# Side-chain swaps in a nanobody against CCR4-NOT subunit 9

The surface this nanobody covered on CCR4-NOT transcription complex subunit 9 was mostly helical: a patch of leucine, isoleucine, valine and aromatic side chains, accompanied by serines and a few charged residues. All structures and effects described here were computed by a prediction model, not measured, and real binding may differ.

Target sequence: MLWRYCSVWHHTRKPGALVKTDEQEVINFLLTTEIIPLCLRIMESGSELSKTVATFILQKILLDDTGLAYICQTYERFSHVAMILGKMVLQLSKEPSARLLKHVVRCYLRLSDNPRAREALRQCLPDQLKDTTFNQVLKDDTTTKRWLQQLVKNLQEGQVTDPRGIPLPPQ

Starting nanobody: QLQLVESGGGLVQAGGSMRLSCAASGFIANYDVGWHRQAPGKQRELVAKIRGDSTYYDDSVKGRFTISRDNTKNTVYLQMNSLKVEDTAVYYCAATLSFEGETEEYWGQGTQVTVSS

Structure prediction before any mutation:
């Protein structure tokens, strides 16, 4: 199950990927099969490679608008994801892995796109992502550094939902 | 490091049934898990494999053997029915994970299956 869907996503991210529909179909299937609790369990207790695969799958779910909405729909789902990501950051501070950290950071950045999750992350984002803990492991990873910078910026600034920077009127 | 331990082997009469277990020291849900066997004087051969919800069986065991997984116990099973003397071998569990150009592969120590006529 996870192995097969991971392989599909590997191919769809390459320049030769032909159909976006395949990726959306995989996301819809994963949401209906309750795979998210399985990924979270693997992220907590797997090998480094196994955690990386599970985190990559969670990242792909979060990058989809329906996936983000599903995870952020309830406090229980959001808080479980945030707790597991936080445990992983602590583990990474002791045994670094640039690849795993990259996927963990991307998950946090995507979560910060949801207003309720963003507010919660202002309170619970691990300090290690905001200080110098990961500077050495990320020294040659400009993409993850940029994602971290954007994440911190998102949490420090009140973002309006109108691109003109004015508050939206009541519906 | 994932560790695999096979159990359930032993002596069985032809036509009988036996279930092998492969217990993992951690979650194996991301892994391709296969049963291999090696008969005396022969090369090791893949017997059955489970990848996600998909299964594969060698032609010599189709319809007689069933591979399954219990994720709550981190265990993969091989149910062997209608056993034949030709099924006599050491059975090994193997788990493989490949992602972004890296591969992990783990093997158990094996369990003996002997089918008497």
């Amino acid at each position: 199950m996870l192995w097969r869907y991971c392989s599909v996503w590997h191919h769809t991210r390459k320049p030769g990927a032909l159909v976006k529909t395949d990726e959306q179909e995989v996301i819809n299937f994963l949401l209906t099969t309750e795979i998210i609790p399985l990924c979270l369990r693997i992220m907590e207790s797997g090998s480094e490679l196994s955690k990386t695969v599970a985190t990559f799958i969670l990242q792909k779910i979060l990058l989809d608008d329906t996936g983000l909405a599903y995870i952020c729909q309830t406090y229980e789902r959001f808080s479980h994801v945030a707790m597991i990501l936080g445990k992983m950051v602590l583990q990474l501070s002791k045994e670094p892995s640039a690849r795993l950290l990259k996927h963990v950071v991307r998950c946090y950045l995507r979560l910060s796109d949801n207003p309720r999750a963003r507010e919660a992350l202002r309170q619970c984002l691990p300090d290690q992502l905001k200080d110098t803990t990961f500077n050495q492991v990320l020294k040659d990873d400009t993409t993850t550094k940029r994602w971290l910078q954007q994440l911190v910026k998102n949490l420090q600034e009140g973002q309006v939902t109108d691109p003109r920077g004015i508050p939206l009127p009541p519906q | 490091q994932l560790q695999l331990v096979e159990s359930g082997g032993g002596l069985v009469q032809a036509g009988g049934s036996m279930r092998l277990s492969c217990a993992a020291s951690g979650f194996i849900a991301n892994y391709d898990v296969g049963w291999h066997r090696q008969a005396p004087g022969k090369q090791r051969e893949l017997v059955a494999k489970i990848r996600g919800d998909s299964t594969y069986y060698d032609d010599s065991v189709k319809g007689r053997f069933t591979i399954s997984r219990d994720n709550t116990k981190n265990t993969v099973y091989l149910q062997m029915n209608s056993l034949k003397v030709e099924d006599t071998a050491v059975y090994y569990c193997a788990a493989t994970l490949s992602f972004e150009g890296e591969t992990e592969e783990y093997w158990g120590q094996g369990t003996q299956v002997t089918v008497s006529s």

Residues are numbered sequentially along each chain, not by an antibody scheme. In the starting model, the binder's CDR1 lay against the target around Leu38, Arg41 and Ile42, CDR2 touched Trp3, and CDR3 covered the stretch from Ser47 to Phe56. Each mutant was made from, and compared with, the best design so far, called the reference.

## Phe99 to Val

Swapping Phe99 to Val in CDR3 sharply reduced predicted binding. The phenylalanine had rested against target Cys6, Leu49, Thr52, Val53 and Phe56, whereas the mutant could not be placed reliably. Valine is also hydrophobic, but was probably too short to span that patch.

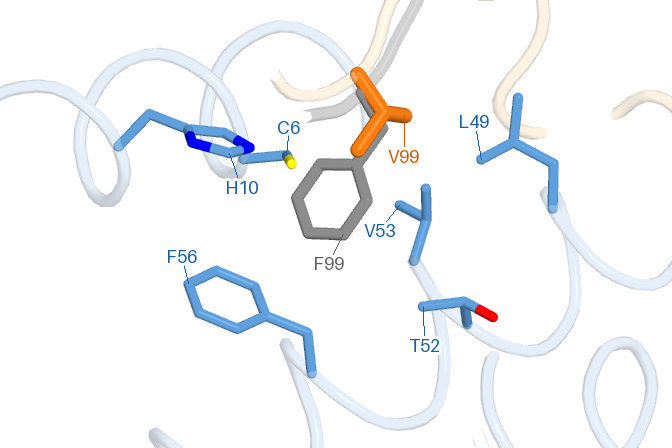
Phe99 to Val overlaid on the earlier pose, with the old side chain in gray, the new one in orange and target Cys6, His10, Leu49, Thr52, Val53 and Phe56 in blue. Dashes in these pictures mark polar contacts in a single prediction; a bond that most other predictions lack is treated as absent in the text.

## Leu97 to Val

The Leu97 to Val mutant, also in CDR3, underperformed in silico. Leucine had contacted target Leu49, Ser50 and Val53, and with valine the binding mode became uncertain. A shorter side chain that branches next to the backbone may have lacked the reach.

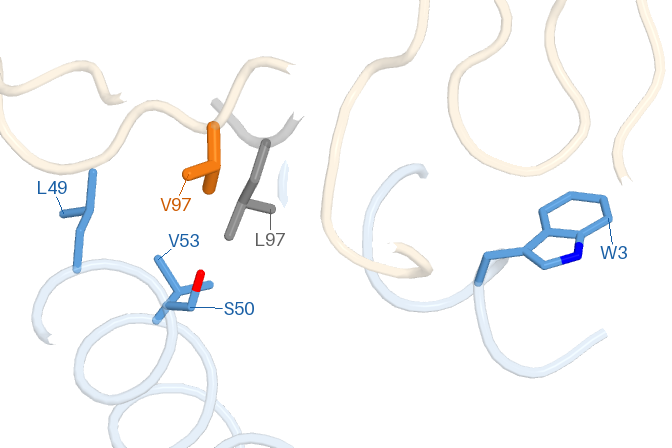
Leu97 to Val, with target Trp3, Leu49, Ser50 and Val53.

## Glu104 to Leu

With Glu104 to Leu in CDR3, predicted affinity fell steeply. Glutamate had hydrogen-bonded to target Ser47 while lying against Leu49, and no dependable pose emerged without it. Leucine offers carbon for packing but no side-chain acceptor, which suggests the polar contact mattered.

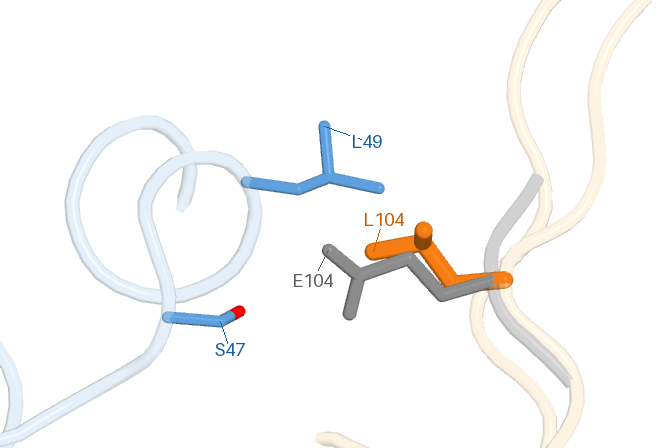
Glu104 to Leu overlaid on the earlier pose, beside target Ser47 and Leu49.

## Phe99 to Gln

Changing the binder's Phe99 to Gln gave a mutant far inferior by the score. The model no longer settled on a complex once the ring against target Leu49, Val53 and Phe56 was gone. Glutamine is longer than valine but polar, so the two results together pointed to a need for both size and hydrophobicity.

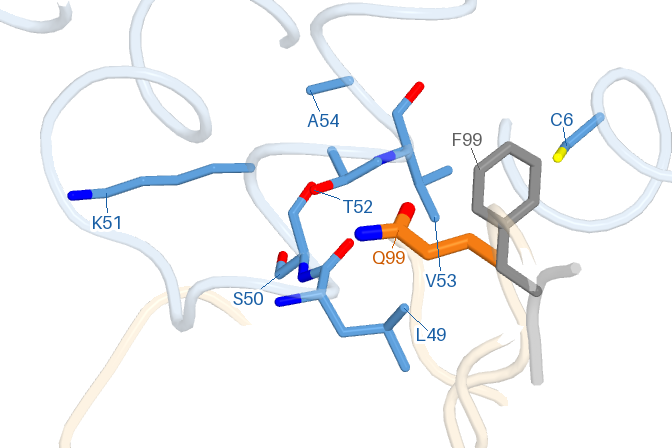
Phe99 to Gln overlaid on the earlier pose, with target residues including Cys6, Leu49, Thr52 and Val53.

## Gly52 to Ser

Gly52 to Ser in CDR2 left predicted binding essentially unchanged. Glycine had only grazed target Met1. Serine lay against target Arg4 and hydrogen-bonded to its backbone, and binder Asp53 also reached Arg4. These additional contacts brought no evident benefit, and the swap was not kept.

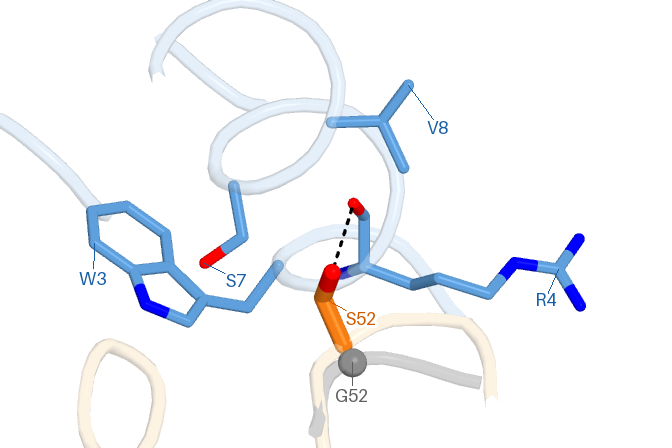
Gly52 to Ser, with the old binder overlaid on the new pose, near target Trp3, Arg4, Ser7 and Val8.

## Ser98 to Gly

The CDR3 swap Ser98 to Gly was predicted to diminish binding greatly. Serine had made no consistent contact with the target and the mutant had no reliable pose, so contacts did not explain the loss. Glycine may have loosened the backbone between the binder's Leu97 and Phe99.

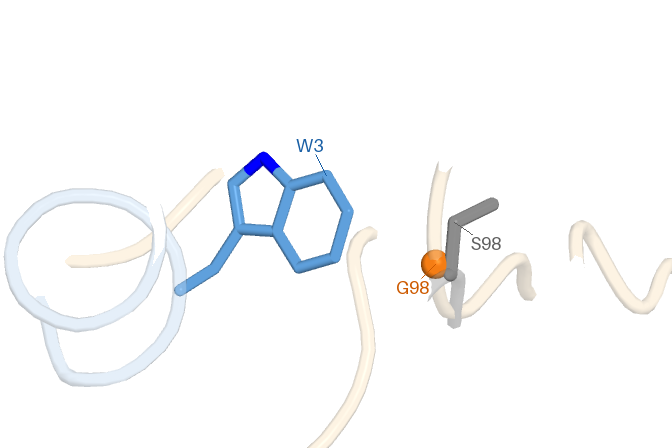
Ser98 to Gly overlaid on the earlier pose, with target Trp3.

## Ala29 to Phe

The Ala29 to Phe mutant, in CDR1, outperformed the reference in silico. Alanine had reached only target Leu38, while phenylalanine also met Leu2, Trp3 and Ile42. A large ring plausibly suited this nonpolar surface better than a methyl group did. Elsewhere, binder Glu102 gained packing against target Arg99, and binder Tyr31 lost its hydrogen bond to target Ser47. This mutant became the reference.

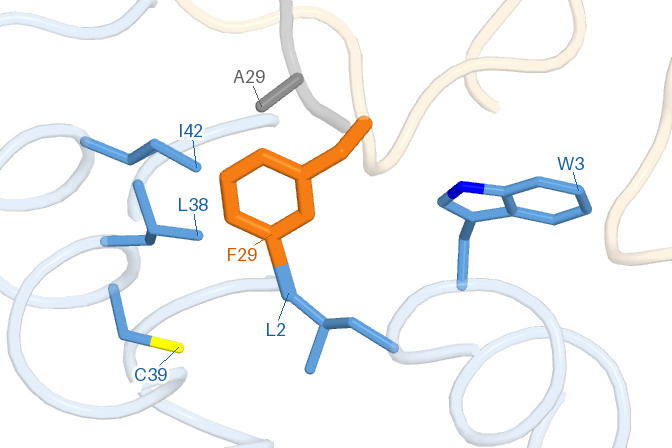
Ala29 to Phe, with target Leu2, Trp3, Leu38, Cys39 and Ile42.

## Glu104 to Trp

Predicted binding was much reduced by Glu104 to Trp. In place of glutamate's hydrogen bond to target Ser47 and its contact with Leu49, there was no trustworthy arrangement to inspect. Hydrophobic replacements of two different sizes had now fared alike, consistent with a need for a polar partner beside Ser47.

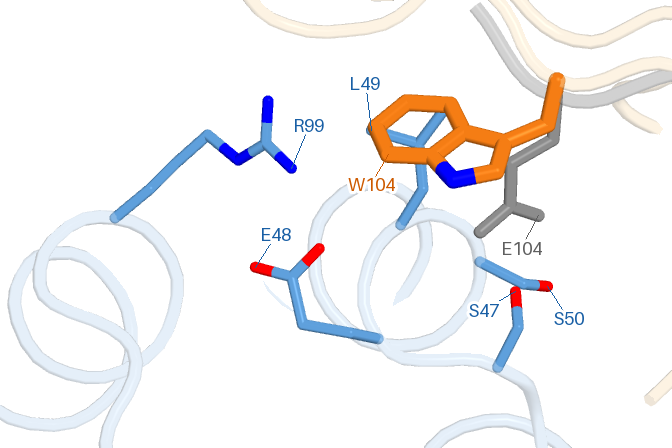
Glu104 to Trp overlaid on the earlier pose, with target Ser47, Glu48, Leu49, Ser50 and Arg99.

## Tyr31 to Phe

After Tyr31 to Phe in CDR1, predicted affinity fell. Tyrosine had leaned on target Ser50 in the reference, and phenylalanine scarcely reached it. The two differ only by a hydroxyl, so that group apparently still helped, even though its earlier hydrogen bond to target Ser47 was already gone.

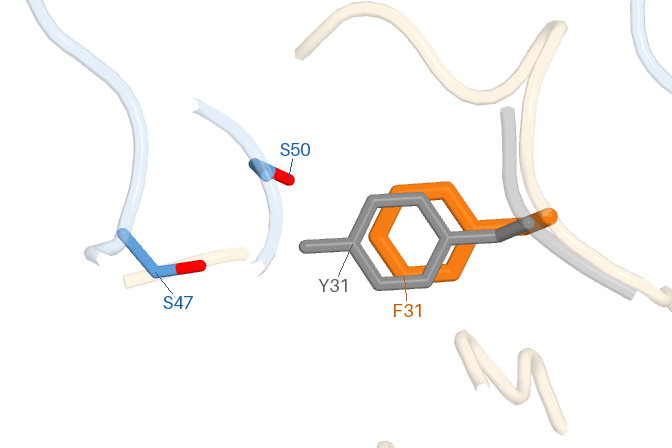
Tyr31 to Phe, beside target Ser47 and Ser50.

## Glu100 to Tyr

The Glu100 to Tyr mutant, in CDR3, underperformed badly in silico. Glutamate had formed a hydrogen bond with target His103, and the tyrosine version could not be positioned with confidence. Losing that bond, losing the charge or adding a bulky ring could each have been responsible.

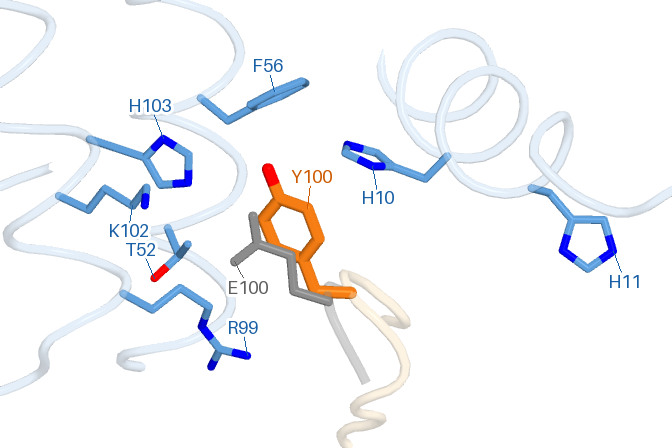
Glu100 to Tyr, with target residues including His10, Phe56, Arg99, Lys102 and His103.

## Gly52 to Arg

By the score, the binder's Gly52 to Arg was level with the reference. Glycine had brushed target Trp3 and Arg4, and arginine settled against Trp3. Meanwhile, binder Asn30 gained contact with target Val53, and binder Phe29 lost target Leu2. Position 52 seemed tolerant of very different sizes, and glycine stayed.

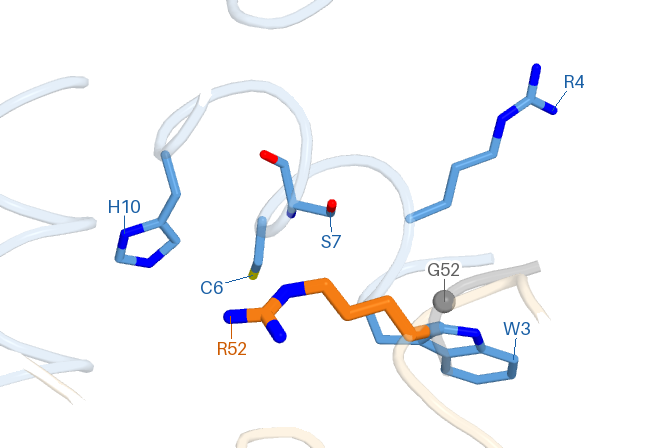
Gly52 to Arg, with target Trp3, Arg4, Cys6, Ser7 and His10.

## Arg51 to Ile

Swapping Arg51 to Ile in CDR2 made no clear difference to predicted binding. Arginine had only skimmed target Trp3 and Ser7, whereas isoleucine lay against Arg4. Binder Phe29 lost its contact with target Ile42, and binder Asp53 lost a salt bridge to target Arg4. These changes either offset one another or mattered little, and the swap was dropped.

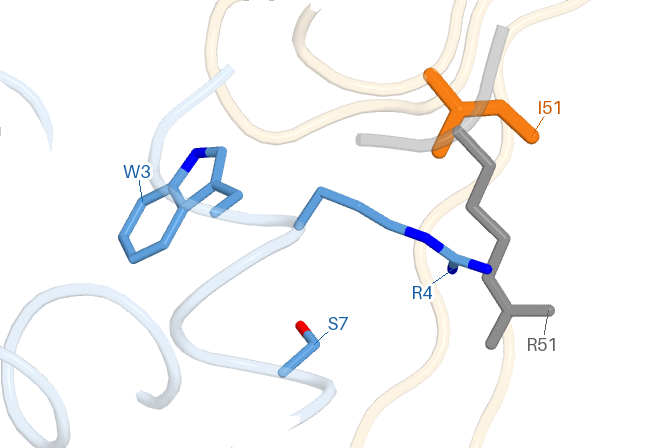
Arg51 to Ile, near target Trp3, Arg4 and Ser7.

## Phe29 to Tyr

Predicted affinity held about steady with Phe29 to Tyr. Of phenylalanine's target partners, Leu2, Trp3, Leu38 and Ile42, tyrosine retained only Leu38. Alanine had made that same contact, so the contacts alone did not explain why tyrosine kept pace. Aromatic bulk may have counted for more than any particular partner. Phe29 remained.

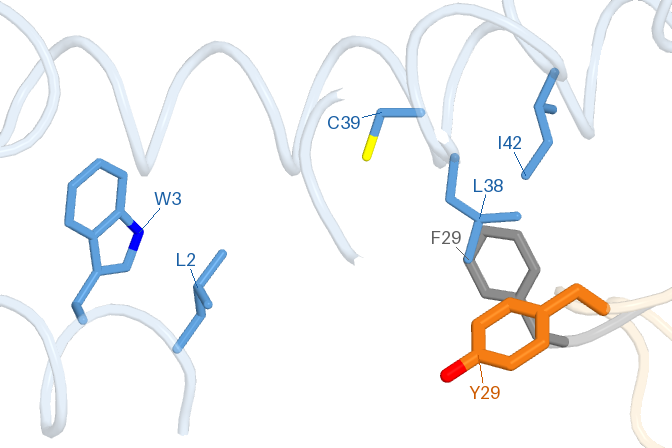
Phe29 to Tyr, with target Leu2, Trp3, Leu38, Cys39 and Ile42.

## Phe29 to Gly

Phe29 to Gly was inferior to the reference by the score. It removed the ring that had met target Leu2, Trp3, Leu38 and Ile42, and left the pose in doubt. That fitted a preference for bulk here, although added loop flexibility could also have contributed.

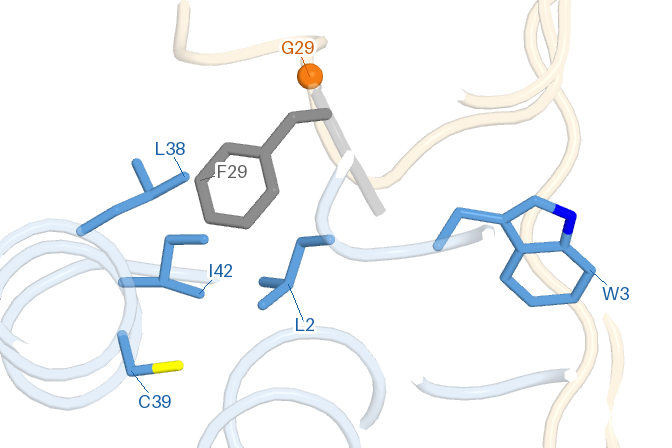
Phe29 to Gly, with target Leu2, Trp3, Leu38, Cys39 and Ile42.

## Asn30 to Leu

The CDR1 swap Asn30 to Leu was predicted to boost binding. Asparagine had hydrogen-bonded to target Ser50, while leucine nestled against Ile42, Ser50 and Val53. The side chains are similar in size, so covering nonpolar surface was probably worth more than the hydrogen bond. Binder Asp53 also lost its salt bridge to target Arg4. Leu30 joined Phe29 in the new reference.

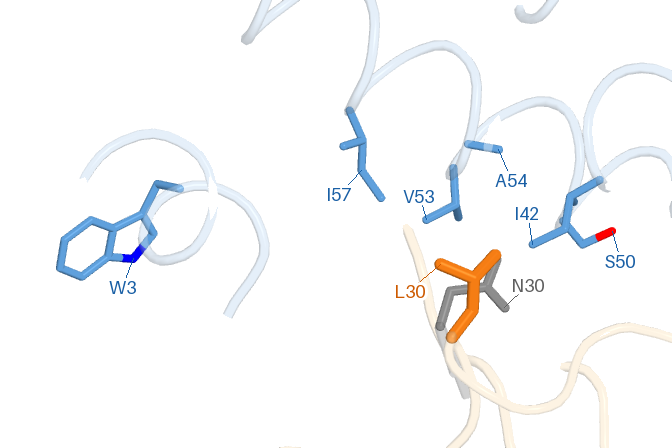
Asn30 to Leu, with target Trp3, Ile42, Ser50, Val53, Ala54 and Ile57.

## Ser98 to Arg

The Ser98 to Arg mutant roughly matched the reference in silico and was not carried forward. Neither side chain engaged the target consistently. Tolerance of arginine but not glycine supported the idea that this position affected loop shape, since both serine and arginine restrict the backbone more than glycine does.

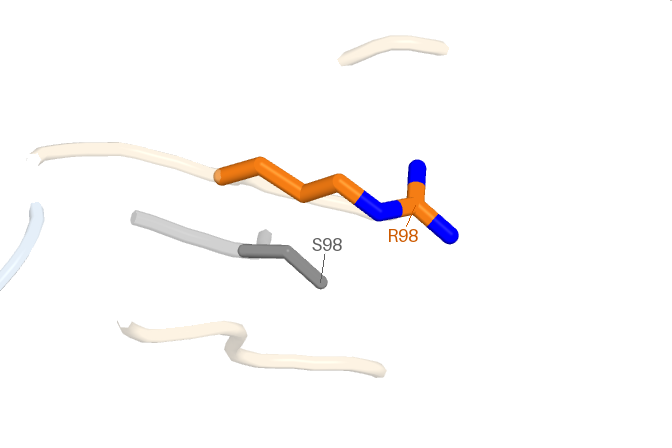
Ser98 to Arg, with no target residue close enough to be drawn.

## Phe27 to Glu

With Phe27 to Glu in CDR1, predicted affinity rose. Phenylalanine had lain against target Arg41 and Ile42. Glutamate kept the Ile42 contact and formed a salt bridge with Arg41, so complementary charge was the likely benefit. Binder Leu30 also traded target Ser50 for Ala54, and binder Arg51 came to rest on target Trp3. This mutant became the reference.

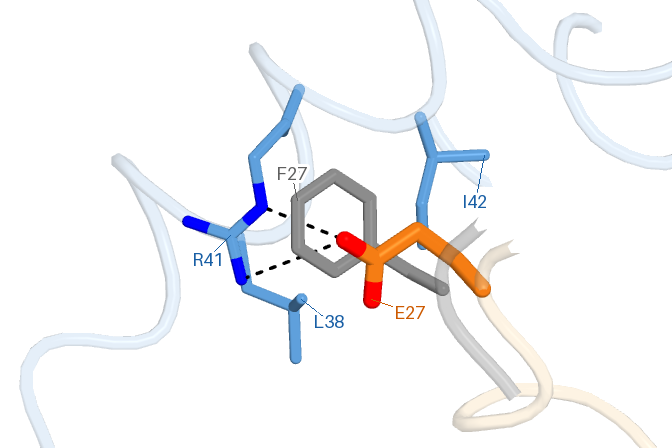
Phe27 to Glu, beside target Leu38, Arg41 and Ile42.

## Leu97 to Tyr

Changing Leu97 to Tyr strongly reduced predicted binding. Leucine had fitted against target Leu49, Ser50 and Val53, but tyrosine yielded no convincing complex. Since the smaller valine had also lost ground, this site appeared to select for leucine's size and shape.

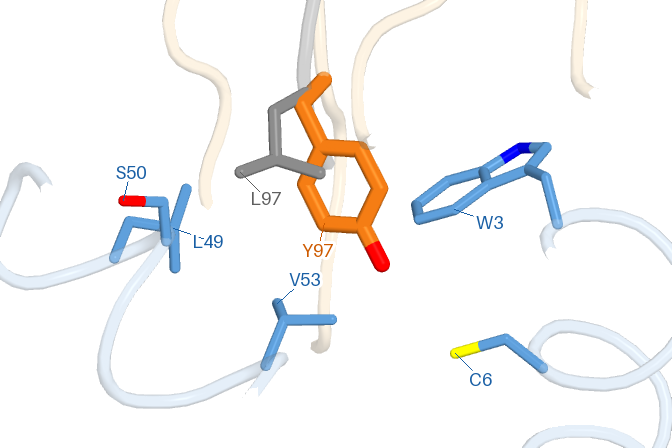
Leu97 to Tyr overlaid on the earlier pose, with target Trp3, Cys6, Leu49, Ser50 and Val53.

## The design with Phe27 to Glu, Ala29 to Phe and Asn30 to Leu

The best design overall carried these three CDR1 swaps. It was far superior to the starting nanobody by the score, although its interface was predicted with only moderate confidence.

Final nanobody: QLQLVESGGGLVQAGGSMRLSCAASGEIFLYDVGWHRQAPGKQRELVAKIRGDSTYYDDSVKGRFTISRDNTKNTVYLQMNSLKVEDTAVYYCAATLSFEGETEEYWGQGTQVTVSS

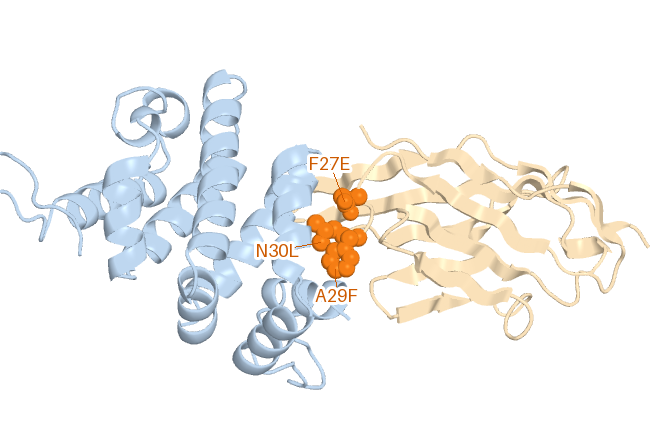
The whole final complex, with the target in pale blue, the binder in pale orange and the changed side chains, Glu27, Phe29 and Leu30, as orange spheres.

## What this target wants from a binder

In CDR1, the predictions favored hydrophobic packing next to a charge pair. Position 29 did best with an aromatic ring, and in the final model Phe29 met target Leu2, Ile35 and Leu38. Leucine at 30 covered target Trp3, Ile42, Val53 and Ala54, while glutamate at 27 paired with target Arg41. Tyrosine was preferred to phenylalanine at 31.

In CDR3, they favored the residues already present: Leu97 and Phe99 on the target helix bearing Leu49 and Val53, Glu104 bonded to target Ser47, and Glu100, which had reached target His103 in an earlier reference. The CDR2 swaps at 51 and 52 rearranged contacts without improving predicted binding.

The changes to avoid, according to the predictions, were glycine at binder positions 29 and 98, a smaller or bulkier residue at 97, a small or polar residue at 99, and hydrophobic or aromatic replacements for the glutamates at 100 and 104.